The target is the molybdopterin synthase sulfur carrier subunit from Prochlorococcus marinus.

Target sequence: MKNNTSQIKVLLFAELSEKYGWDEKYLSLDLIEDKKAKSILKHININVAHQSIIVAINKEISSLEATVKDNDEVAFMPIFTGG

Starting antibody Fv, with VH and VL each numbered sequentially: VH: EVQLVESGGGLVQPGGSLRLSCAASGFTSSDSLDNWVRQAPGKGLEWVGEIKTIANVSTTHYAESVKGRFTISRDDSKNSLYLQMNSLKTEDTAVYYCARIPITYTGGRFKFSQDMPWGQGTTVTVSS VL: DIVMTQTPLSLSVTPGQPASISCKSSQSLYIFDDRNFLNWVLQKPGQSPQRLIYEASNRDSGVPDRFSGSGSGTDFTLKISRVEAEDVGVYYCMQSGEYLTFGQGTKLEIK

This is the structural model for those sequences.
């Protein structure tokens, strides 16, 4: 039974995980005011270019503008610049 | 060498519709970040919108000035990018360019191509 | 939205002399991995745009080494060490951190 706290699992992949020092965290969804994937990044203080990030929600590619729900798994993967 | 060719521009009345095409050749990646950019006569460049395609899933985002009126799509069987423009306004008069950046997946990493090819542009005139 | 402000808007340069164009963003373009999502784009007269510089300081393929980009965070500069006649056109800074936004453009002319 929930105790009025929504929760999401956040995953970081590749250089995001290396840079920030973790690969998995649980967050209270109530701390994400607009419930959008991009606001998760702001809340956990991760600065990424929107064009250079891939978001997956429950293992399906999605957008930073997508709304996340309780118990969602939200994964972030960077896109490197070639060269 | 990647080459992009836009087409479908023309003269249309306010409230009308047009579909622009951006045909690609030499473009070998199924993943890409693709943009439409426009330039009104005598003005600078203005971003219109993007489509980002990863693993056959596409997501789109649009400039506020065109949101709800313009739609970006892809047809990989024709190696083409499209811009559907509805409810056209005189301020949509511009040369429209496509710019496409291939994304590759190698060694467990997604990477942008080093180059960002642009097409030659196609002109849209919205006038009574 | 991120606002890009270029100065100067027009630049007239004697051939062989240096040129410098400034670009300021309303938000930091510095993100993880020490990357700055600032690009420089040139539109030569009668031509489509072409990217010159990506990630603040990296030249695209085929761009002469007289073009150099620098800067970080909110302040960026494009320098041309020795301007040539073929360098005429309009230079735009373009941020690619949050979709795309262009500066107003800087018209470079030979005097």
């Amino acid at each position: 039974m929930k105790n009025n706290t929504s929760q999401i699992k956040v995953l970081l992949f590749a250089e995001l995980s290396e840079k920030y020092g973790w690969d998995e965290k649980y967050l209270s969804l109530d701390l994400i005011e607009d419930k959008k994937a991009k606001s998760i990044l702001k809340h956990i203080n991760i600065n990424v270019a929107h064009q250079s990030i891939i978001v997956a929600i429950n293992k399906e590619i999605s957008s930073l503008e997508a709304t996340v729900k309780d118990n969602d798994e939200v994964a972030f993967m960077p896109i490197f610049t070639g060269g | 060498e990647v080459q992009l060719v836009e087409s479908g521009g023309g003269l249309v009345q306010p409230g009308g519709s047009l579909r622009l095409s951006c045909a690609a050749s030499g473009f070998t990646s199924s993943d890409s970040l693709d943009n439409w950019v426009r330039q009104a006569p005598g003005k600078g460049l203005e971003w219109v919108g993007e489509i980002k395609t990863i693993a056959n899933v596409s997501t789109t985002h649009y400039a506020e000035s065109v949101k709800g009126r313009f739609t970006i799509s892809r047809d990989d069987s024709k190696n083409s990018l499209y811009l559907q423009m509805n409810s056209l306004k005189t301020e949509d008069t511009a040369v429209y360019y496509c710019a496409r950046i291939p994304i590759t997946y190698t060694g467990g990493r997604f990477k942008f191509s080093q180059d960002m090819p642009w097409g030659q542009g196609t002109t849209v005139t919205v006038s009574s | 939205d991120i606002v890009m402000t270029q100065t100067p808007l027009s630049l007239s340069v004697t051939p062989g002399q240096p040129a410098s164009i400034s670009c300021k963003s309303s938000q930091s373009l510095y993100i993880f991995d020490d990357r700055n999502f600032l690009n420089w784009v040139l539109q030569k007269p009668g031509q489509s745009p072409q990217r010159l510089i990506y990630e603040a300081s990296n030249r695209d393929s085929g761009v002469p080494d007289r073009f150099s980009g620098s800067g970080s965070g909110t302040d960026f500069t494009l320098k041309i060490s020795r301007v040539e006649a073929e360098d005429v056109g309009v230079y735009y800074c373009m941020q690619s951190g949050e979709y795309l936004t262009f500066g107003q453009g800087t018209k470079l002319e030979i005097k």

All structures and binding outcomes are computed predictions, untested by experiment.

## Step 1: VH F110D

In predicted binding, the VH F110D variant is severely impaired. The phenylalanine rests against target I54 and I79 and forms a backbone hydrogen bond with target F80. Aspartate keeps no stable contact, the pose shifts, and the salt bridge from VH R109 to target E15 breaks. This hydrophobic patch probably cannot accommodate a short, charged side chain.

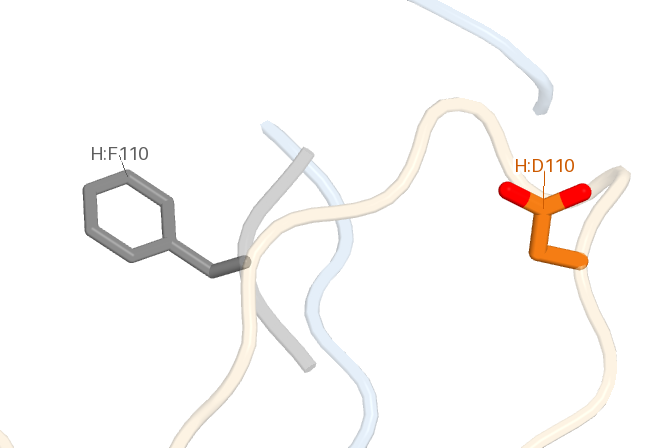
VH F110D, with the old binder overlaid on the new pose; close-ups show old side chains gray, new ones orange and target residues blue, though none is near enough here. These views use one predicted model apiece and draw its polar contacts as dashes; a bond that most other predictions lack is treated as absent in the text.

## Step 2: VL Y54F

With VL Y54F, the modelled association seems to hold. Removing the hydroxyl costs a hydrogen bond to the backbone of target G82, while the ring still meets target T81. That bond appears dispensable, and the starting design remains the current lead.

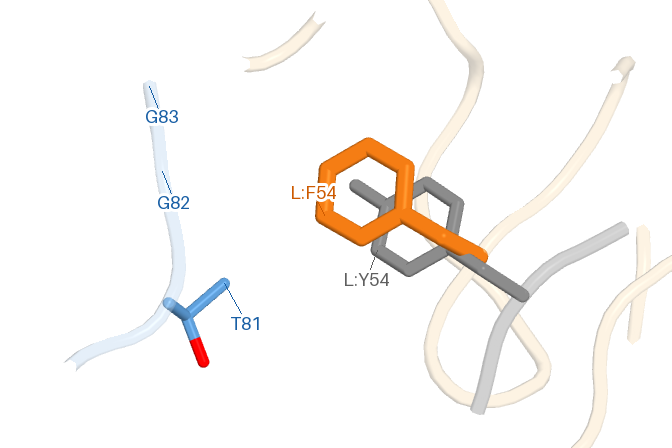
VL Y54F beside target T81, G82 and G83.

## Step 3: VH V57K/VL L100D

Relative to the current lead, VH V57K/VL L100D is predicted to be a far poorer binder. Beforehand, VH V57 lies against target I61 and VL L100 grazes target Q51. The variant cannot be placed reliably, so neither new charge can be singled out as the cause.

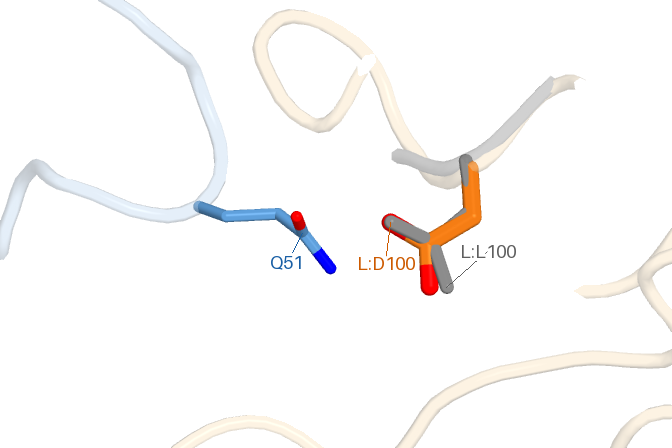
VL L100D near target Q51, overlaid on the earlier pose.

## Step 4: VL D33W

For VL D33W, computed binding falls sharply. The aspartate in CDR-L1 only brushes target E15, K19 and F80. Tryptophan may be too bulky for this position, although the variant yields no dependable pose to confirm it.

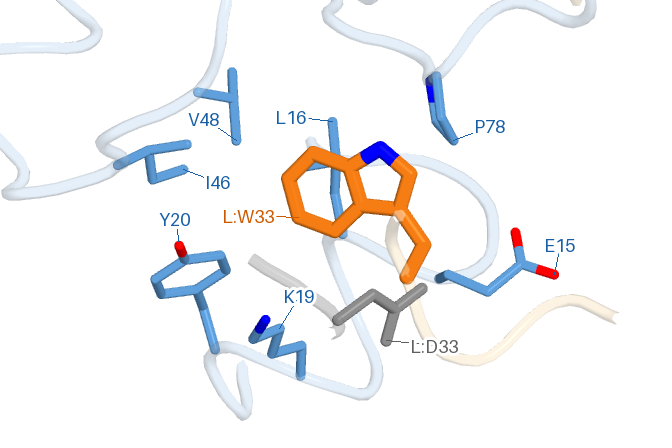
VL D33W with nearby target residues, including E15, L16, K19 and Y20.

## Step 5: VL Y54K

The VL Y54K mutation is neutral for predicted binding and is not retained. Lysine gives up the tyrosine's contacts with both target T81 and G82. Together with step 2, this suggests that this framework position contributes little.

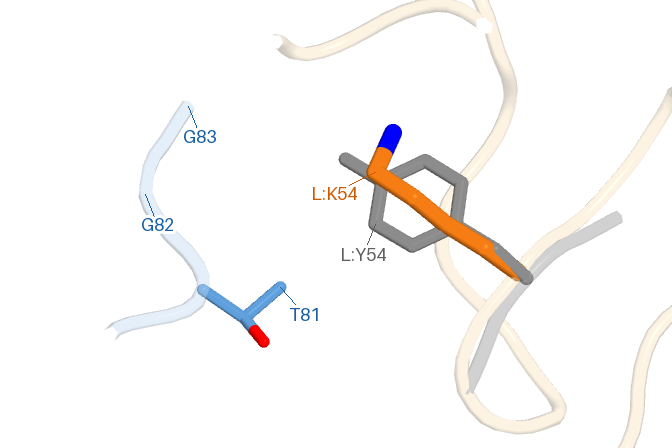
VL Y54K beside target T81, G82 and G83.

## Step 6: VL Y99R

Modelled binding is impaired in the VL Y99R variant. Tyrosine lightly touches target H50 and Q51, whereas arginine grazes only Q51. VL I31 also loses its packing against target V48 and A49, so the cost may be indirect.

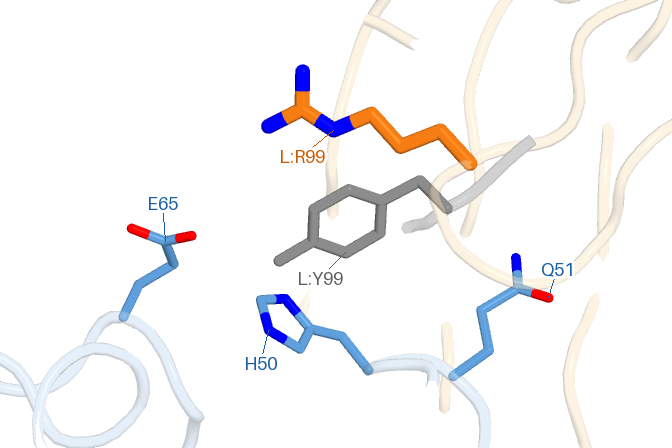
VL Y99R with target H50, Q51 and E65.

## Step 7: VL L100Y

With VL L100Y, the predicted association improves. Leucine at this CDR-L3 position scarcely reaches target Q51, but tyrosine packs against it. The longer, flat side chain plausibly fills a gap beside the glutamine. This variant becomes the current lead.

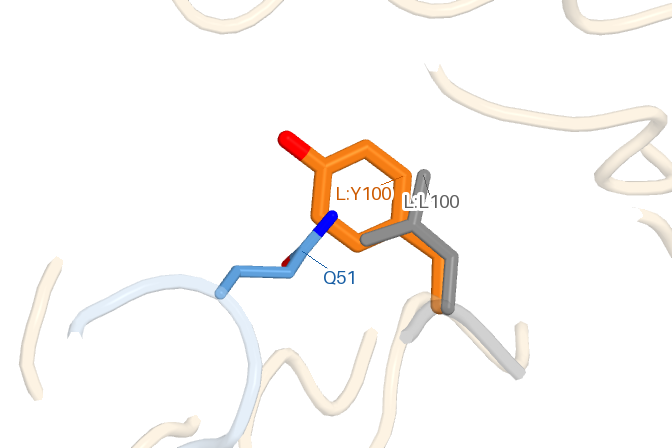
VL L100Y beside target Q51.

## Step 8: VH F112L/VL I31H

Compared with the current lead, VH F112L/VL I31H is expected to bind better. In CDR-H3, leucine exchanges contact with target S52 for Q51, keeps I79, and adds a backbone hydrogen bond with G82 to the one with F80. In CDR-L1, histidine leaves target N47 but stays against V48 and A49, forming a hydrogen bond to the A49 backbone that an isoleucine side chain cannot make.

Other contacts rearrange: VL F32 gains target P78, for example, while VH E50 loses its hydrogen bond to target Q51. The two contributions cannot be separated, and both mutations are carried forward.

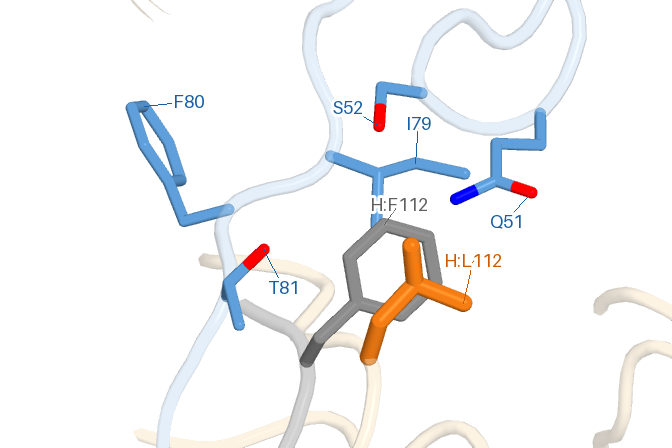
VH F112L among target Q51, S52, I79, F80 and T81.

## Step 9: VL E98L

For VL E98L, computed binding decreases. Glutamate lies against target H50, which leucine hardly reaches. With target K38 also nearby, an acidic side chain probably suits this site better than a hydrophobic one.

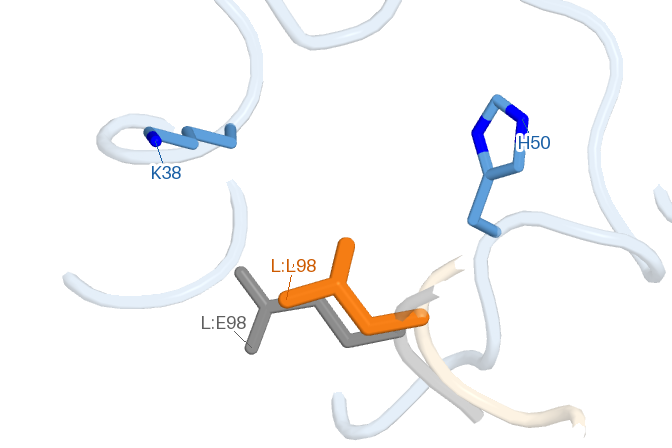
VL E98L with target K38 and H50.

## Step 10: VH V57A/VL E98D

The VH V57A/VL E98D pair greatly hurts predicted binding. Both mutations shorten contacting side chains, the valine on target I61 and the glutamate on target H50. Lost reach is a possible explanation, but no reliable pose emerges and neither mutation is tested alone.

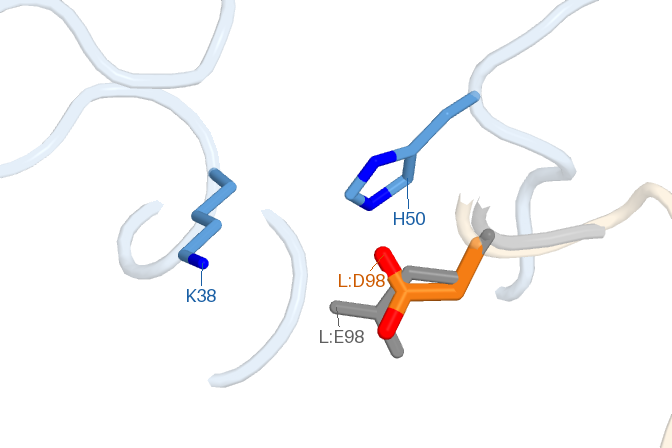
VL E98D near target K38 and H50, overlaid on the earlier pose.

## Step 11: VL G97Y

In modelled binding, the VL G97Y variant is improved. Glycine offers only a backbone hydrogen bond with target H50. Tyrosine preserves it, packs against target V48 and A49, and hydrogen-bonds to the V48 backbone, while VL Y30 gains contact with target N47. A ring bearing a hydroxyl seems well matched to this loop's small nonpolar side chains and accessible backbone. The mutation joins the current lead.

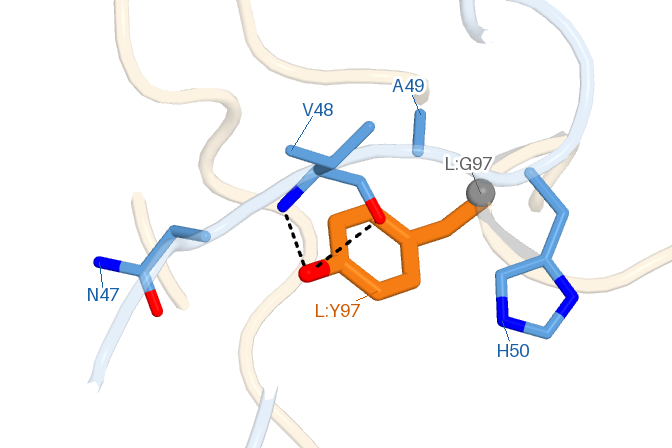
VL G97Y alongside target N47, V48, A49 and H50.

## Step 12: VL F37S

With VL F37S, the predicted association deteriorates. Phenylalanine spans target A49, Q51 and S52, whereas serine merely brushes A49. VL R35 also loses its hydrogen bond to the target I79 backbone, and VL E55 its packing on target T81. The ring may therefore support neighbouring contacts as well as its own.

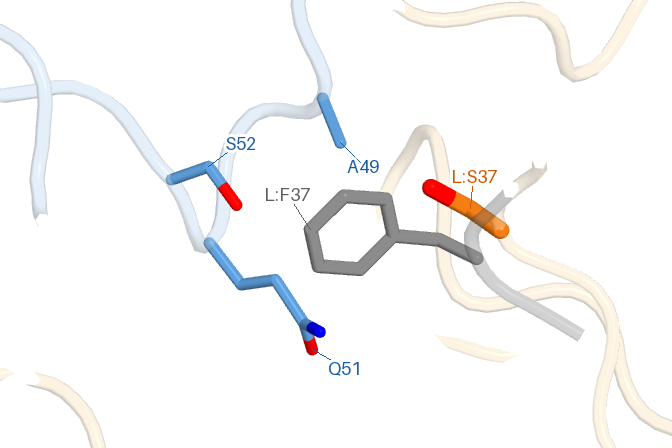
VL F37S with target A49, Q51 and S52.

## Step 13: VL F37H/Y97L

Against the current lead, VL F37H/Y97L is computed to be a much poorer binder. Both new side chains pack only against target A49. VL L97 keeps the backbone bond with target H50 but loses both interactions with V48, and VH L112 loses contact with target Q51 and I79 and its bond with G82. Reduced coverage of the target loop is a likely cause, though each mutation's share is unknown.

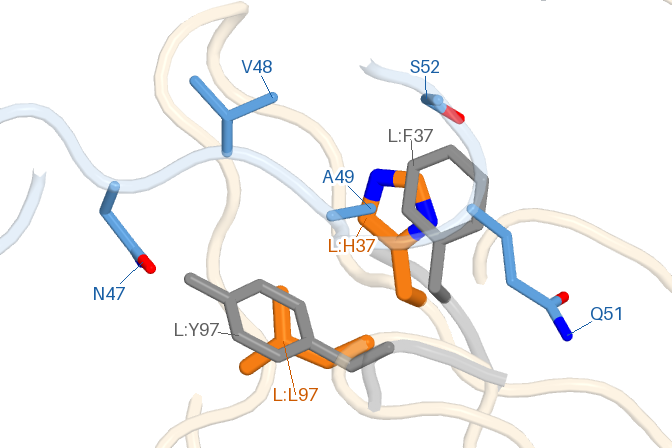
VL F37H/Y97L with target N47, V48, A49, Q51 and S52.

## Step 14: VH Q114L

For VH Q114L, predicted binding shows essentially no change. Glutamine contacts target G82, and leucine adds T81. Extra packing near the target's C-terminus apparently brings little here, and the glutamine is kept.

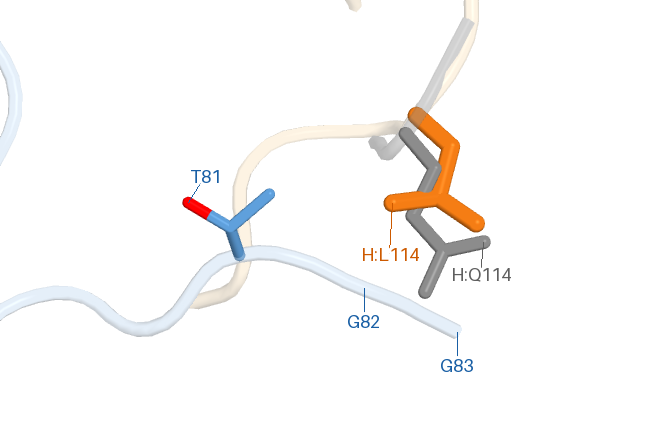
VH Q114L beside target T81, G82 and G83.

## Step 15: VL F32L/F37D

The VL F32L/F37D pair badly hurts modelled binding. VL F32 nestles among target E15, L16, K19, Y20 and P78; leucine retains L16, K19 and the backbone bond with N47 and gains V48, but loses the rest. Aspartate at VL 37 only skims target A49 and Q51, and hydrogen bonds from VL R35 and Y97 to the target disappear. Both rings may matter, but only VL F37 is also mutated alone.

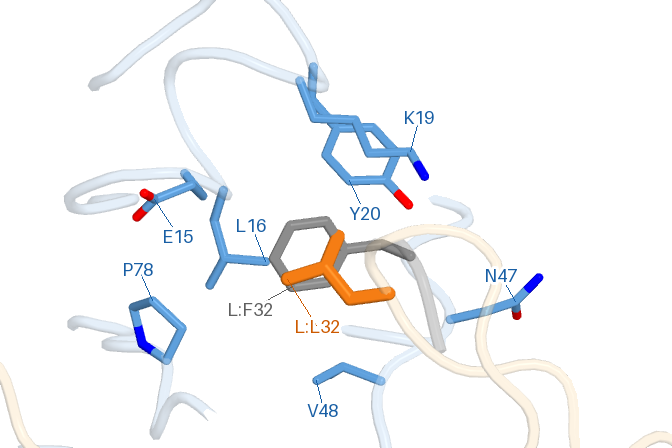
VL F32L among target residues including E15, L16, K19, Y20 and P78.

## Step 16: VH S113Y

Predicted binding is about unchanged in the VH S113Y variant, which is not adopted. Serine and tyrosine alike make only glancing contact with target T81 and G82, suggesting that the added ring finds no useful surface.

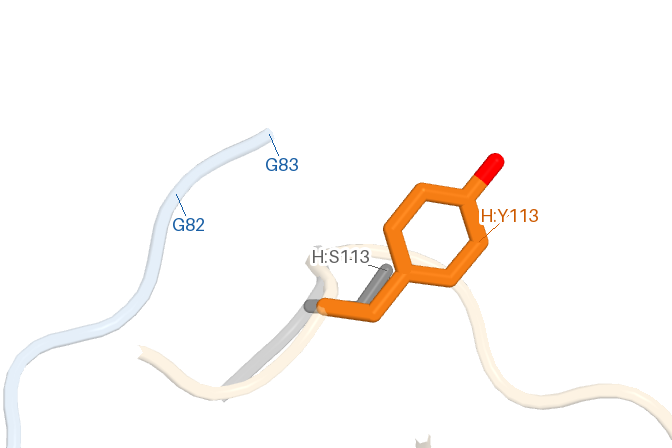
VH S113Y near target G82 and G83.

## The resulting design

The best design of the series combines VH F112L with VL I31H/G97Y/L100Y. Its interface is confidently modelled, and it is predicted to bind far better than the starting Fv.

Final sequence: VH: EVQLVESGGGLVQPGGSLRLSCAASGFTSSDSLDNWVRQAPGKGLEWVGEIKTIANVSTTHYAESVKGRFTISRDDSKNSLYLQMNSLKTEDTAVYYCARIPITYTGGRFKLSQDMPWGQGTTVTVSS VL: DIVMTQTPLSLSVTPGQPASISCKSSQSLYHFDDRNFLNWVLQKPGQSPQRLIYEASNRDSGVPDRFSGSGSGTDFTLKISRVEAEDVGVYYCMQSYEYYTFGQGTKLEIK

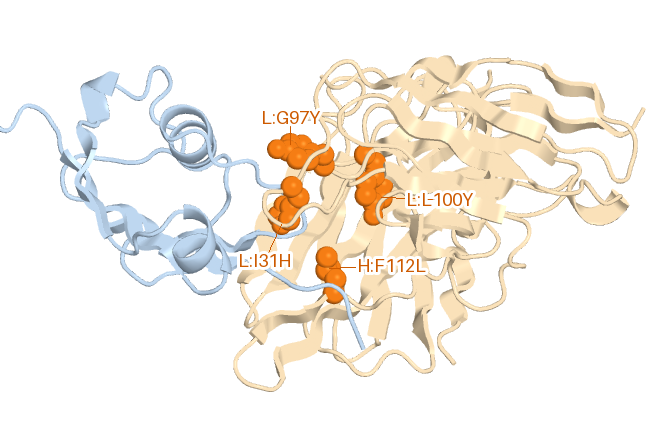
The final complex, with the target pale blue, the binder pale orange and side chains that differ from the start as orange spheres.

Along target N47 to S52, the predictions favor aromatic side chains and hydrogen bonds to the backbone. Phenylalanine at VL 37 and tyrosine at VL 97 have the clearest support. Tyrosine at VL 100 is also favored, although its packing on target Q51 is not among the final model's main contacts. Histidine at VL 31 and leucine at VH 112 are supported only as a pair.

On the hydrophobic surfaces, the models favor phenylalanine at VH 110 against target I54 and I79 and, less certainly, at VL 32 against target L16, Y20 and P78. Glutamate is preferred to leucine at VL 98 and forms a salt bridge with target K38 in the final model, as VH R109 does with target E15.

The predictions argue against aspartate at VH 110, small or polar residues at VL 37, tryptophan at VL 33 and arginine at VL 99. VH V57 is prudently kept, although it is varied only in pairs. VL 54, VH 113 and VH 114, all beside the target's C-terminal tail, tolerate the mutations tried but offer no predicted gain.